Interviewer: What is the target?

Designer: The autoproteolytic subunit of DNA polymerase V, an error-prone enzyme that copies past DNA damage. Our nanobody is modelled against a site of largely hydrophobic strands bordered by loops with charged residues.

Interviewer: The target sequence is: MSFSILGPIAEGGLKLPLCSFRVPAGFPSPAADHIEAHISLDEVLNIRAPHVYLVSIAGESMQGAGIFEGDLAVVDRALEPVHGHIVVALLNNEPVCKRLCLRGKEVILLSENPKYPPRYVLEGDELVIWGVITCSVRSHV

The starting nanobody is: QLQLVESGGGLVQAGGSMRLSCAASRNIQYEITGWHRQAPGKQRELVAKISFGLTKYADSVKGRFTISRDNTKNTVYLQMNSLKVEDTAVYYCAAEDPLLKEKYWGQGTQVTVSS

Backbone model:
Amino acid sequence: MSFSILGPIAEGGLKLPLCSFRVPAGFPSPAADHIEAHISLDEVLNIRAPHVYLVSIAGESMQGAGIFEGDLAVVDRALEPVHGHIVVALLNNEPVCKRLCLRGKEVILLSENPKYPPRYVLEGDELVIWGVITCSVRSHV
Amino acid sequence: QLQLVESGGGLVQAGGSMRLSCAASRNIQYEITGWHRQAPGKQRELVAKISFGLTKYADSVKGRFTISRDNTKNTVYLQMNSLKVEDTAVYYCAAEDPLLKEKYWGQGTQVTVSS
Repeated sequence: MSFSILGPIAEGGLKLPLCSFRVPAGFPSPAADHIEAHISLDEVLNIRAPHVYLVSIAGESMQGAGIFEGDLAVVDRALEPVHGHIVVALLNNEPVCKRLCLRGKEVILLSENPKYPPRYVLEGDELVIWGVITCSVRSHV
Repeated sequence: QLQLVESGGGLVQAGGSMRLSCAASRNIQYEITGWHRQAPGKQRELVAKISFGLTKYADSVKGRFTISRDNTKNTVYLQMNSLKVEDTAVYYCAAEDPLLKEKYWGQGTQVTVSS
């Protein structure tokens, strides 16, 4: 299993200052001099829409995309999945997180990890794409 | 909540064609959507389903029926050609999310094929 659904997001977040990290001309400025806006993480991550879900990532198949075990992924269920998107899906009832590769009529699920070969979706397969990952959140503490 | 409303059923002569429509009350792009049917005295059976452009058909309708979905209109279609008396049934639109374990049914539309 490569992901678990944590649920939809219903609560709005506090607005936080958005800071520039540029250091002008060798002299540090106070943080207020670098504040460009006040924004909530809800707005940054576009997570307040009713079609957005959080999932927990399991396994290592997407490490090359910067998505690791234990990460949270923001899943948008209103975006149309297209070539190059990272999707969460069921393939033959198995939850998977893969990059979508569309070539003509071919549907290929790619891992971002050389350990895992491409998975061609064949006539007898059942693929249910559940949503598109738009961003991921990783805790370093 | 998801509401599904079927239309397009009725009486048709064997060998004829009919198109069923199923209008959904919201976007159904990520659901498995499709059609089931129930003839009198029989169990409800899958006719066709579609998910991300991938389709499956019951053997009894393969080559004669075509399922399609227009996500901009939140509508699923079933084009039925070369209809047979055996196709007579109530046809139900269905939508399913297997990860959220949600399943929705329409009220059904009668299709009657006369010889």

Numbering runs sequentially along each chain, without an antibody scheme. What are the comparisons based on?

Designer: Every structure and outcome is a computer prediction, not a measurement.

Interviewer: Round one is F to L at position 52, in CDR2. Does it hold the target more tightly?

Designer: Seemingly not; its predicted grip loosens greatly. The binder's F52 nestles among target P81, L100, L102, V107 and I129. With leucine, no reliable binding arrangement emerges, perhaps because it underfills this hydrophobic pocket.

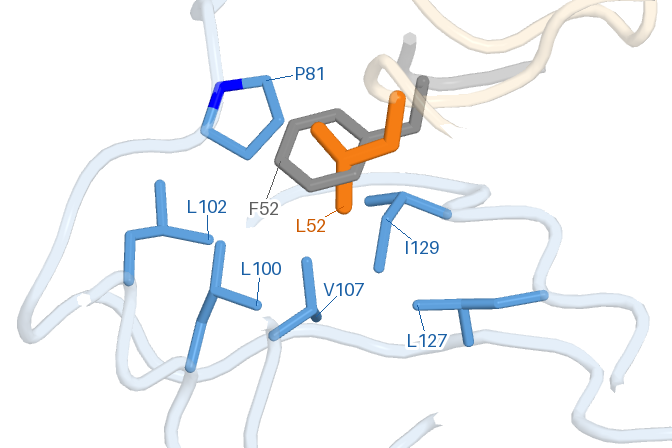
F to L at position 52 near target P81, L102 and I129, with the old side chain gray, the new orange and target residues blue. Dashes in these pictures mark polar contacts in a single prediction; the text goes by what most predictions agree on, which may be fewer bonds.

Interviewer: Do I to V at position 32, K to S at 49 and L to Y at 99 reduce the hold?

Designer: Yes, the predicted hold falls sharply, and the nanobody's placement becomes uncertain. Originally, binder I32 touches target V128, K49 pairs with target E126, and L99 meets target F3, I5, L90 and W130. Disturbing any of these could be responsible.

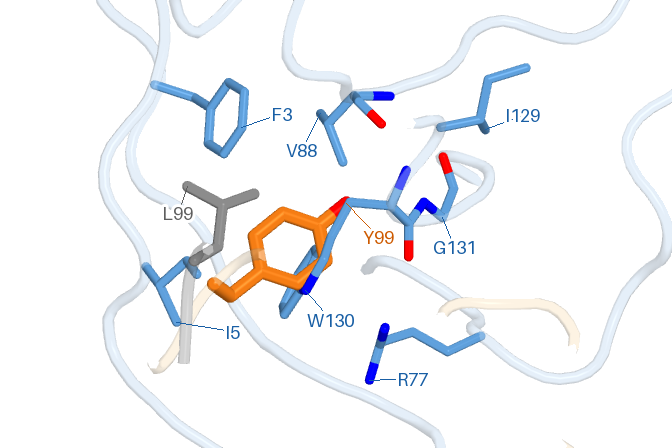
L to Y at position 99, overlaid on the earlier pose, near target F3, I5 and W130.

Interviewer: With S to G at position 51 and F to Y at 52, is binding stronger or weaker?

Designer: Much weaker in the prediction, with no dependable pose. Glycine lacks the hydroxyl that bonds to target L127's backbone, while tyrosine brings a hydroxyl to a greasy pocket. Either might hurt.

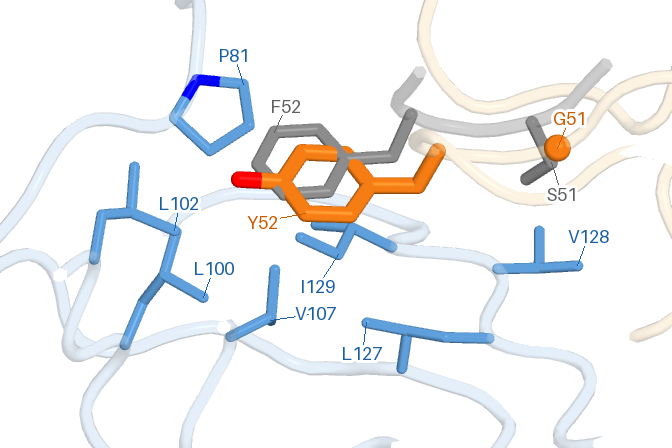
S to G at position 51 and F to Y at 52, near target L127 and I129.

Interviewer: Is Q to N at position 29, with K to N at 49 and S to F at 51, worth pursuing?

Designer: No, predicted binding is far worse. The original side chains bond to target L79's backbone, E126 and L127's backbone, respectively. The variant cannot be placed reliably, and the three effects cannot be separated.

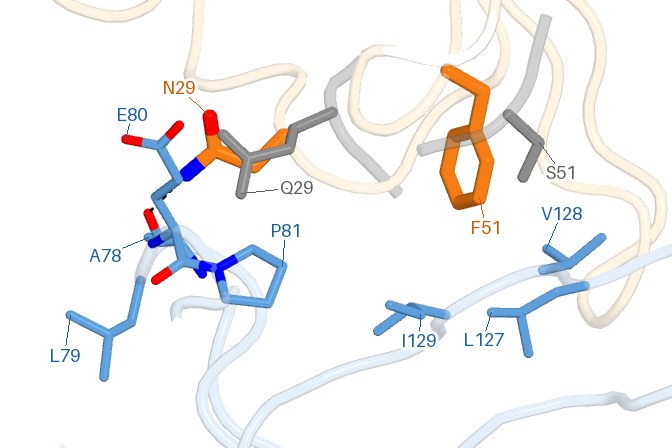
Q to N at position 29 and S to F at 51, near target L79, E80 and L127.

Interviewer: Do T to N at position 33, G to R at 53 and L to R at 54 tighten the grip?

Designer: Seemingly yes; predicted binding improves, making this the current lead. Binder R53 reaches target L102 and G104's backbone, where glycine had no lasting contact. Position 54 trades packing against target L127 for a hydrogen bond to V121's backbone. Arginine's reach plausibly suits these loops, though no mutation is isolated. Neither residue at 33 engages the target steadily.

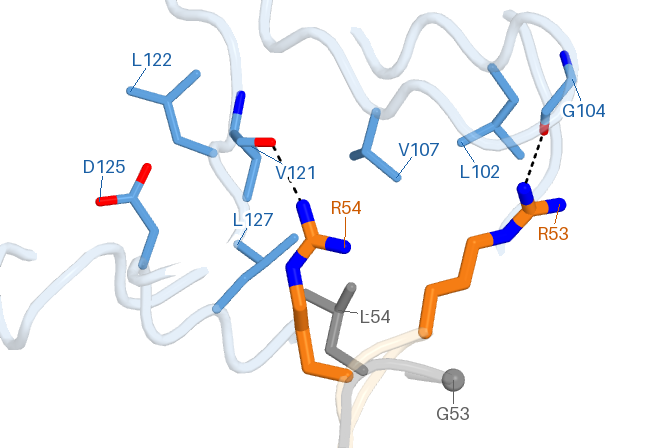
G to R at position 53 and L to R at 54, near target L102, G104 and V121.

Interviewer: On that lead, do Q to W at position 29, F to M at 52 and L to V at 99 reduce the hold?

Designer: Yes, the computed hold is reduced. Tryptophan spreads along target residues 78 to 81, but methionine keeps only L102 and I129 in the target's pocket, and valine loses target F3. The thinner packing may outweigh the gain.

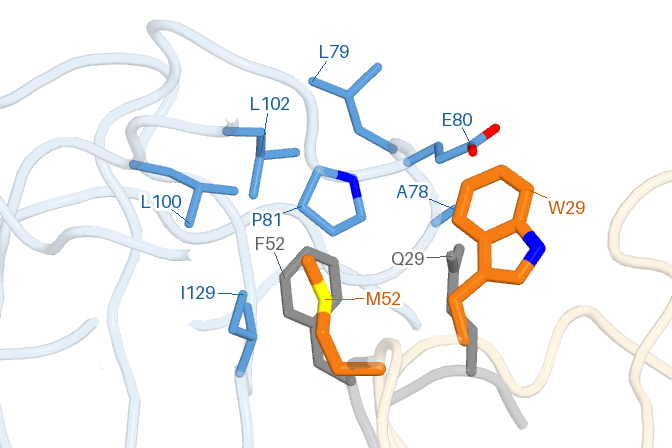
Q to W at position 29 and F to M at 52, near target E80, P81 and L102.

Interviewer: Would L to Y at position 100, in CDR3, make a stronger or weaker binder?

Designer: Far weaker, as modelled, with no trustworthy pose. The binder's leucine lies against target I5, Y53 and W130, where a rigid, larger ring may not fit.

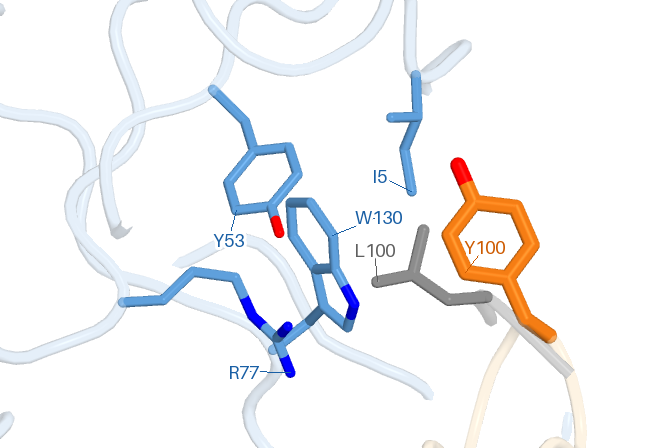
L to Y at binder position 100, near target I5, Y53 and W130.

Interviewer: Are Q to I at position 29 and Y to N at 30, in CDR1, worth pursuing?

Designer: Yes, predicted binding is better, and both join the current lead. Position 29 exchanges a hydrogen bond to target A78's backbone for packing against E80. Binder N30 gives up tyrosine's broad coverage but hydrogen-bonds to target R77, while binder N27 gains target A78. The pair may let the loop settle better.

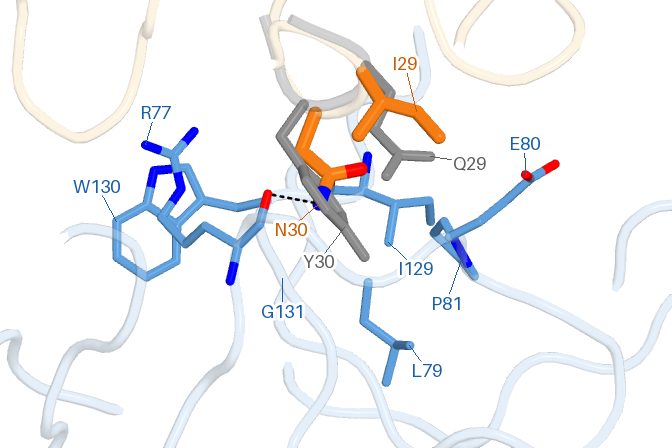
Q to I at position 29 and Y to N at 30, near target R77, E80 and W130.

Interviewer: Does N to D at position 30 make it hold more tightly?

Designer: Seemingly not; the predicted grip stays similar, so the lead stands. A salt bridge with target R77 replaces the hydrogen bonds to that residue, apparently an even trade.

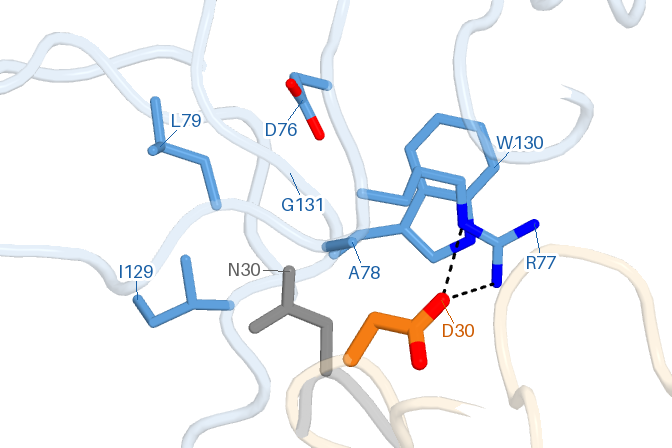
N to D at position 30, near target R77 and W130.

Interviewer: Do I to R at position 29 and D to N at 97 reduce the hold?

Designer: Yes, the modelled hold weakens. Binder R29 gains a salt bridge with target E80, but position 97 in CDR3 loses its salt bridge with target R77 and hydrogen bond to W130. The new charge pair apparently cannot compensate, though CDR1 also loses contacts.

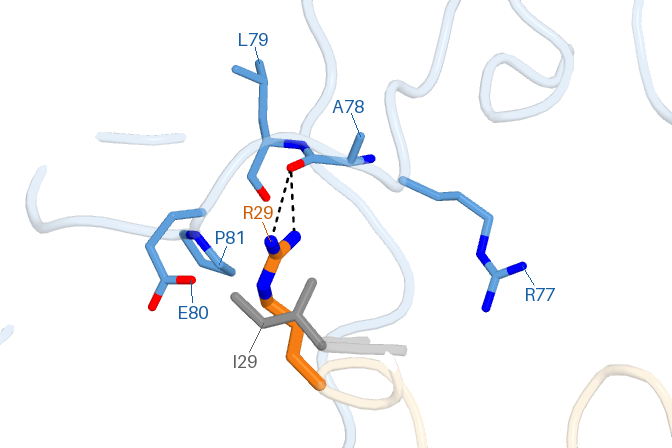
I to R at position 29, near target A78 and E80.

Interviewer: Would F to K at position 52 strengthen or weaken binding?

Designer: Weaken it greatly, by prediction, leaving no convincing pose. Lysine would put a charge in the hydrophobic pocket that phenylalanine fills, which is probably costly.

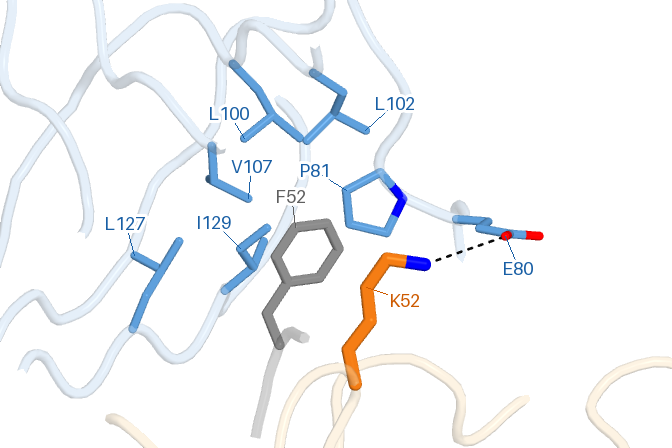
F to K at position 52, near target L100, L102 and V107.

Interviewer: Is F to Y at position 52 with R to S at 53 worth pursuing?

Designer: No, it is predicted to bind worse. Tyrosine loses target P81, L100 and L102, while serine bonds to the backbone of target D125 and L127 instead of G104. These bonds seem not to repay the lost packing.

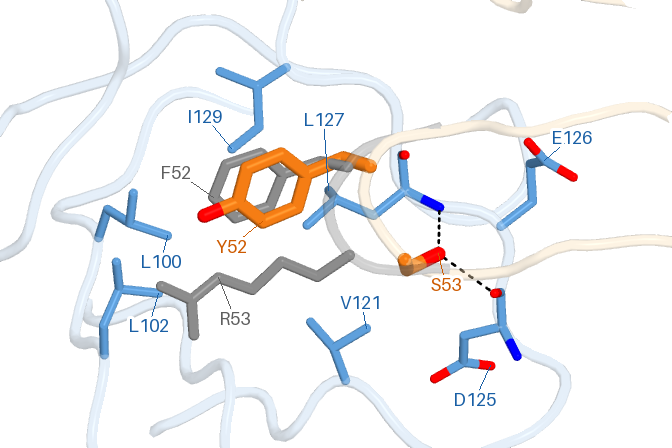
F to Y at position 52 and R to S at 53, near target L102, D125 and L127.

Interviewer: Do N to R at position 30, R to G at 53 and D to N at 97 tighten the grip?

Designer: Seemingly not; the predicted grip loosens drastically, and the pose is unresolved. Glycine removes the side chain reaching target L102 and G104. The other mutations add positive charge and remove negative charge near target R77, a plausibly unfavorable combination.

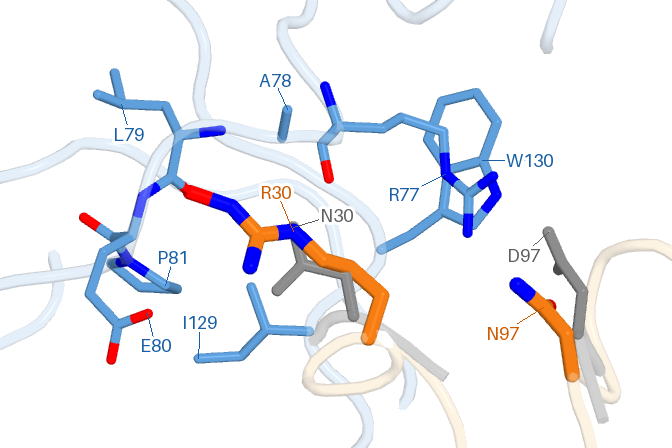
N to R at position 30 and D to N at 97, near target R77 and W130.

Interviewer: Does I to Y at position 32 reduce the hold?

Designer: No, the computed hold is about the same, and the lead keeps isoleucine. Tyrosine retains target V128 and adds a hydrogen bond to N93, but CDR1 loses bonds to target R77 and A78, perhaps cancelling the benefit.

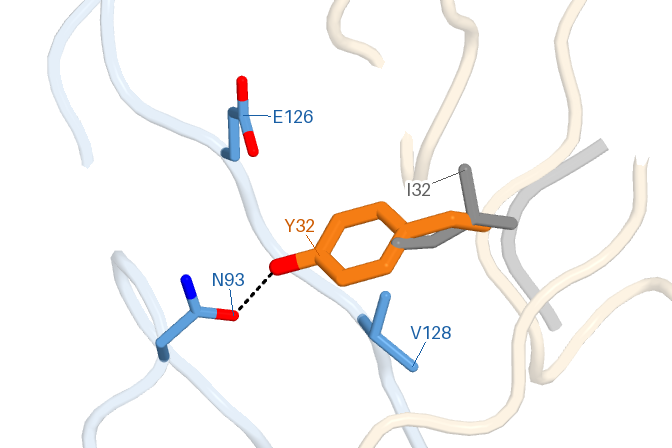
I to Y at position 32, near target N93, E126 and V128.

Interviewer: With just N to R at position 30 and D to N at 97, is binding stronger or weaker?

Designer: Far weaker in the prediction, even with binder R53 retained. R30 bonds to the backbone of target R77 and L79, but binder N97 only grazes target R77 and W130. Every round with N97 fares worse, suggesting that aspartate matters, although it never changes alone.

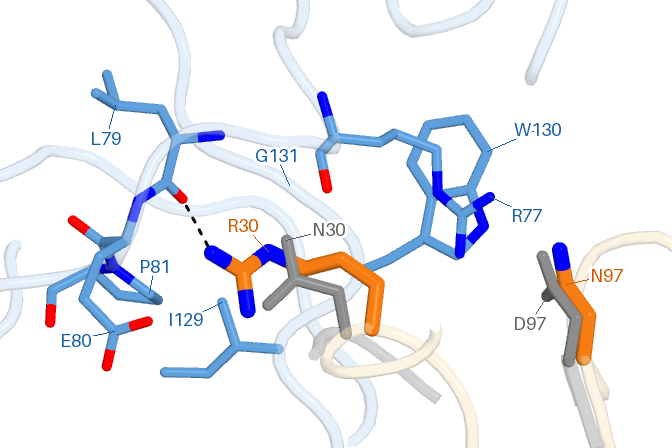
N to R at position 30 and D to N at 97, near target R77, L79 and W130.

Interviewer: Is N to G at position 30 worth pursuing?

Designer: Yes, it is predicted to bind better and becomes the current lead. Glycine loses the bonds to target R77 and makes little contact, while binder I29 gains target P81 and binder L99 gains target P95. The aspartate variant gains those too without improving, so contacts do not explain this. Glycine's flexibility may ease the loop's fit.

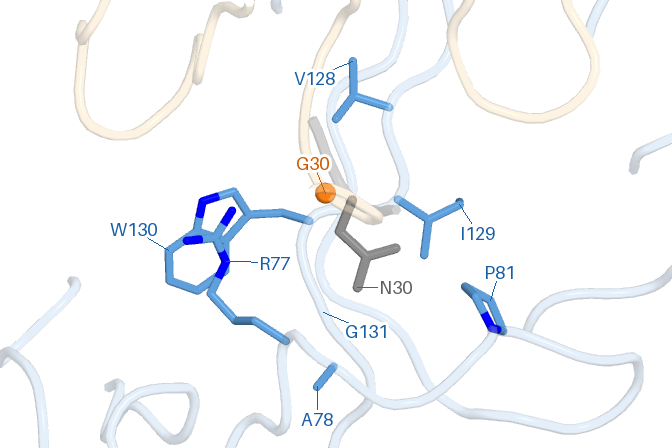
N to G at position 30, near target R77, I129 and W130.

Interviewer: Which design ranks highest overall?

Designer: The one carrying I29, G30, N33, R53 and R54. Its predicted binding is far better than the starting design's, with moderate confidence in the interface. Its sequence is: QLQLVESGGGLVQAGGSMRLSCAASRNIIGEINGWHRQAPGKQRELVAKISFRRTKYADSVKGRFTISRDNTKNTVYLQMNSLKVEDTAVYYCAAEDPLLKEKYWGQGTQVTVSS

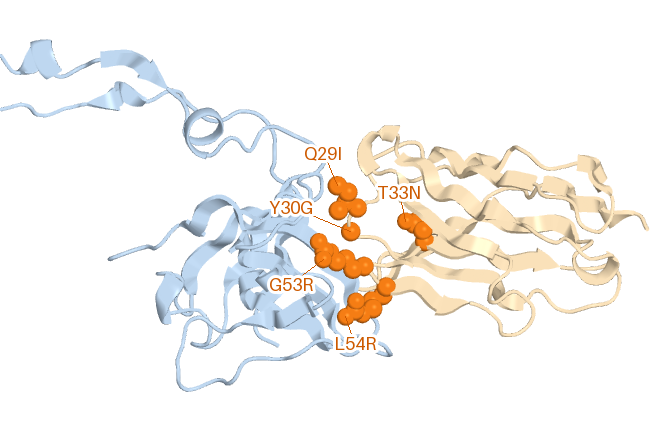
The final complex, with the target pale blue, the binder pale orange and side chains differing from the start as orange spheres.

Interviewer: What does this target want from a binder?

Designer: The predictions favor well-fitted hydrophobic side chains, most clearly binder F52 in the pocket around target L102 and binder L100 against target Y53 and W130. Binder P98 and L99 extend that packing. Glycine does best at position 30, and 32 accepts isoleucine or tyrosine.

On the less direct evidence of combined mutations, they favor binder D97 opposite target R77, K49 opposite target E126, I29 against the target's loop, and S51, R53 and R54 bonding to its backbone. They disfavor replacing binder F52, putting tyrosine at 100, or neutralizing 97, especially alongside arginine at 30.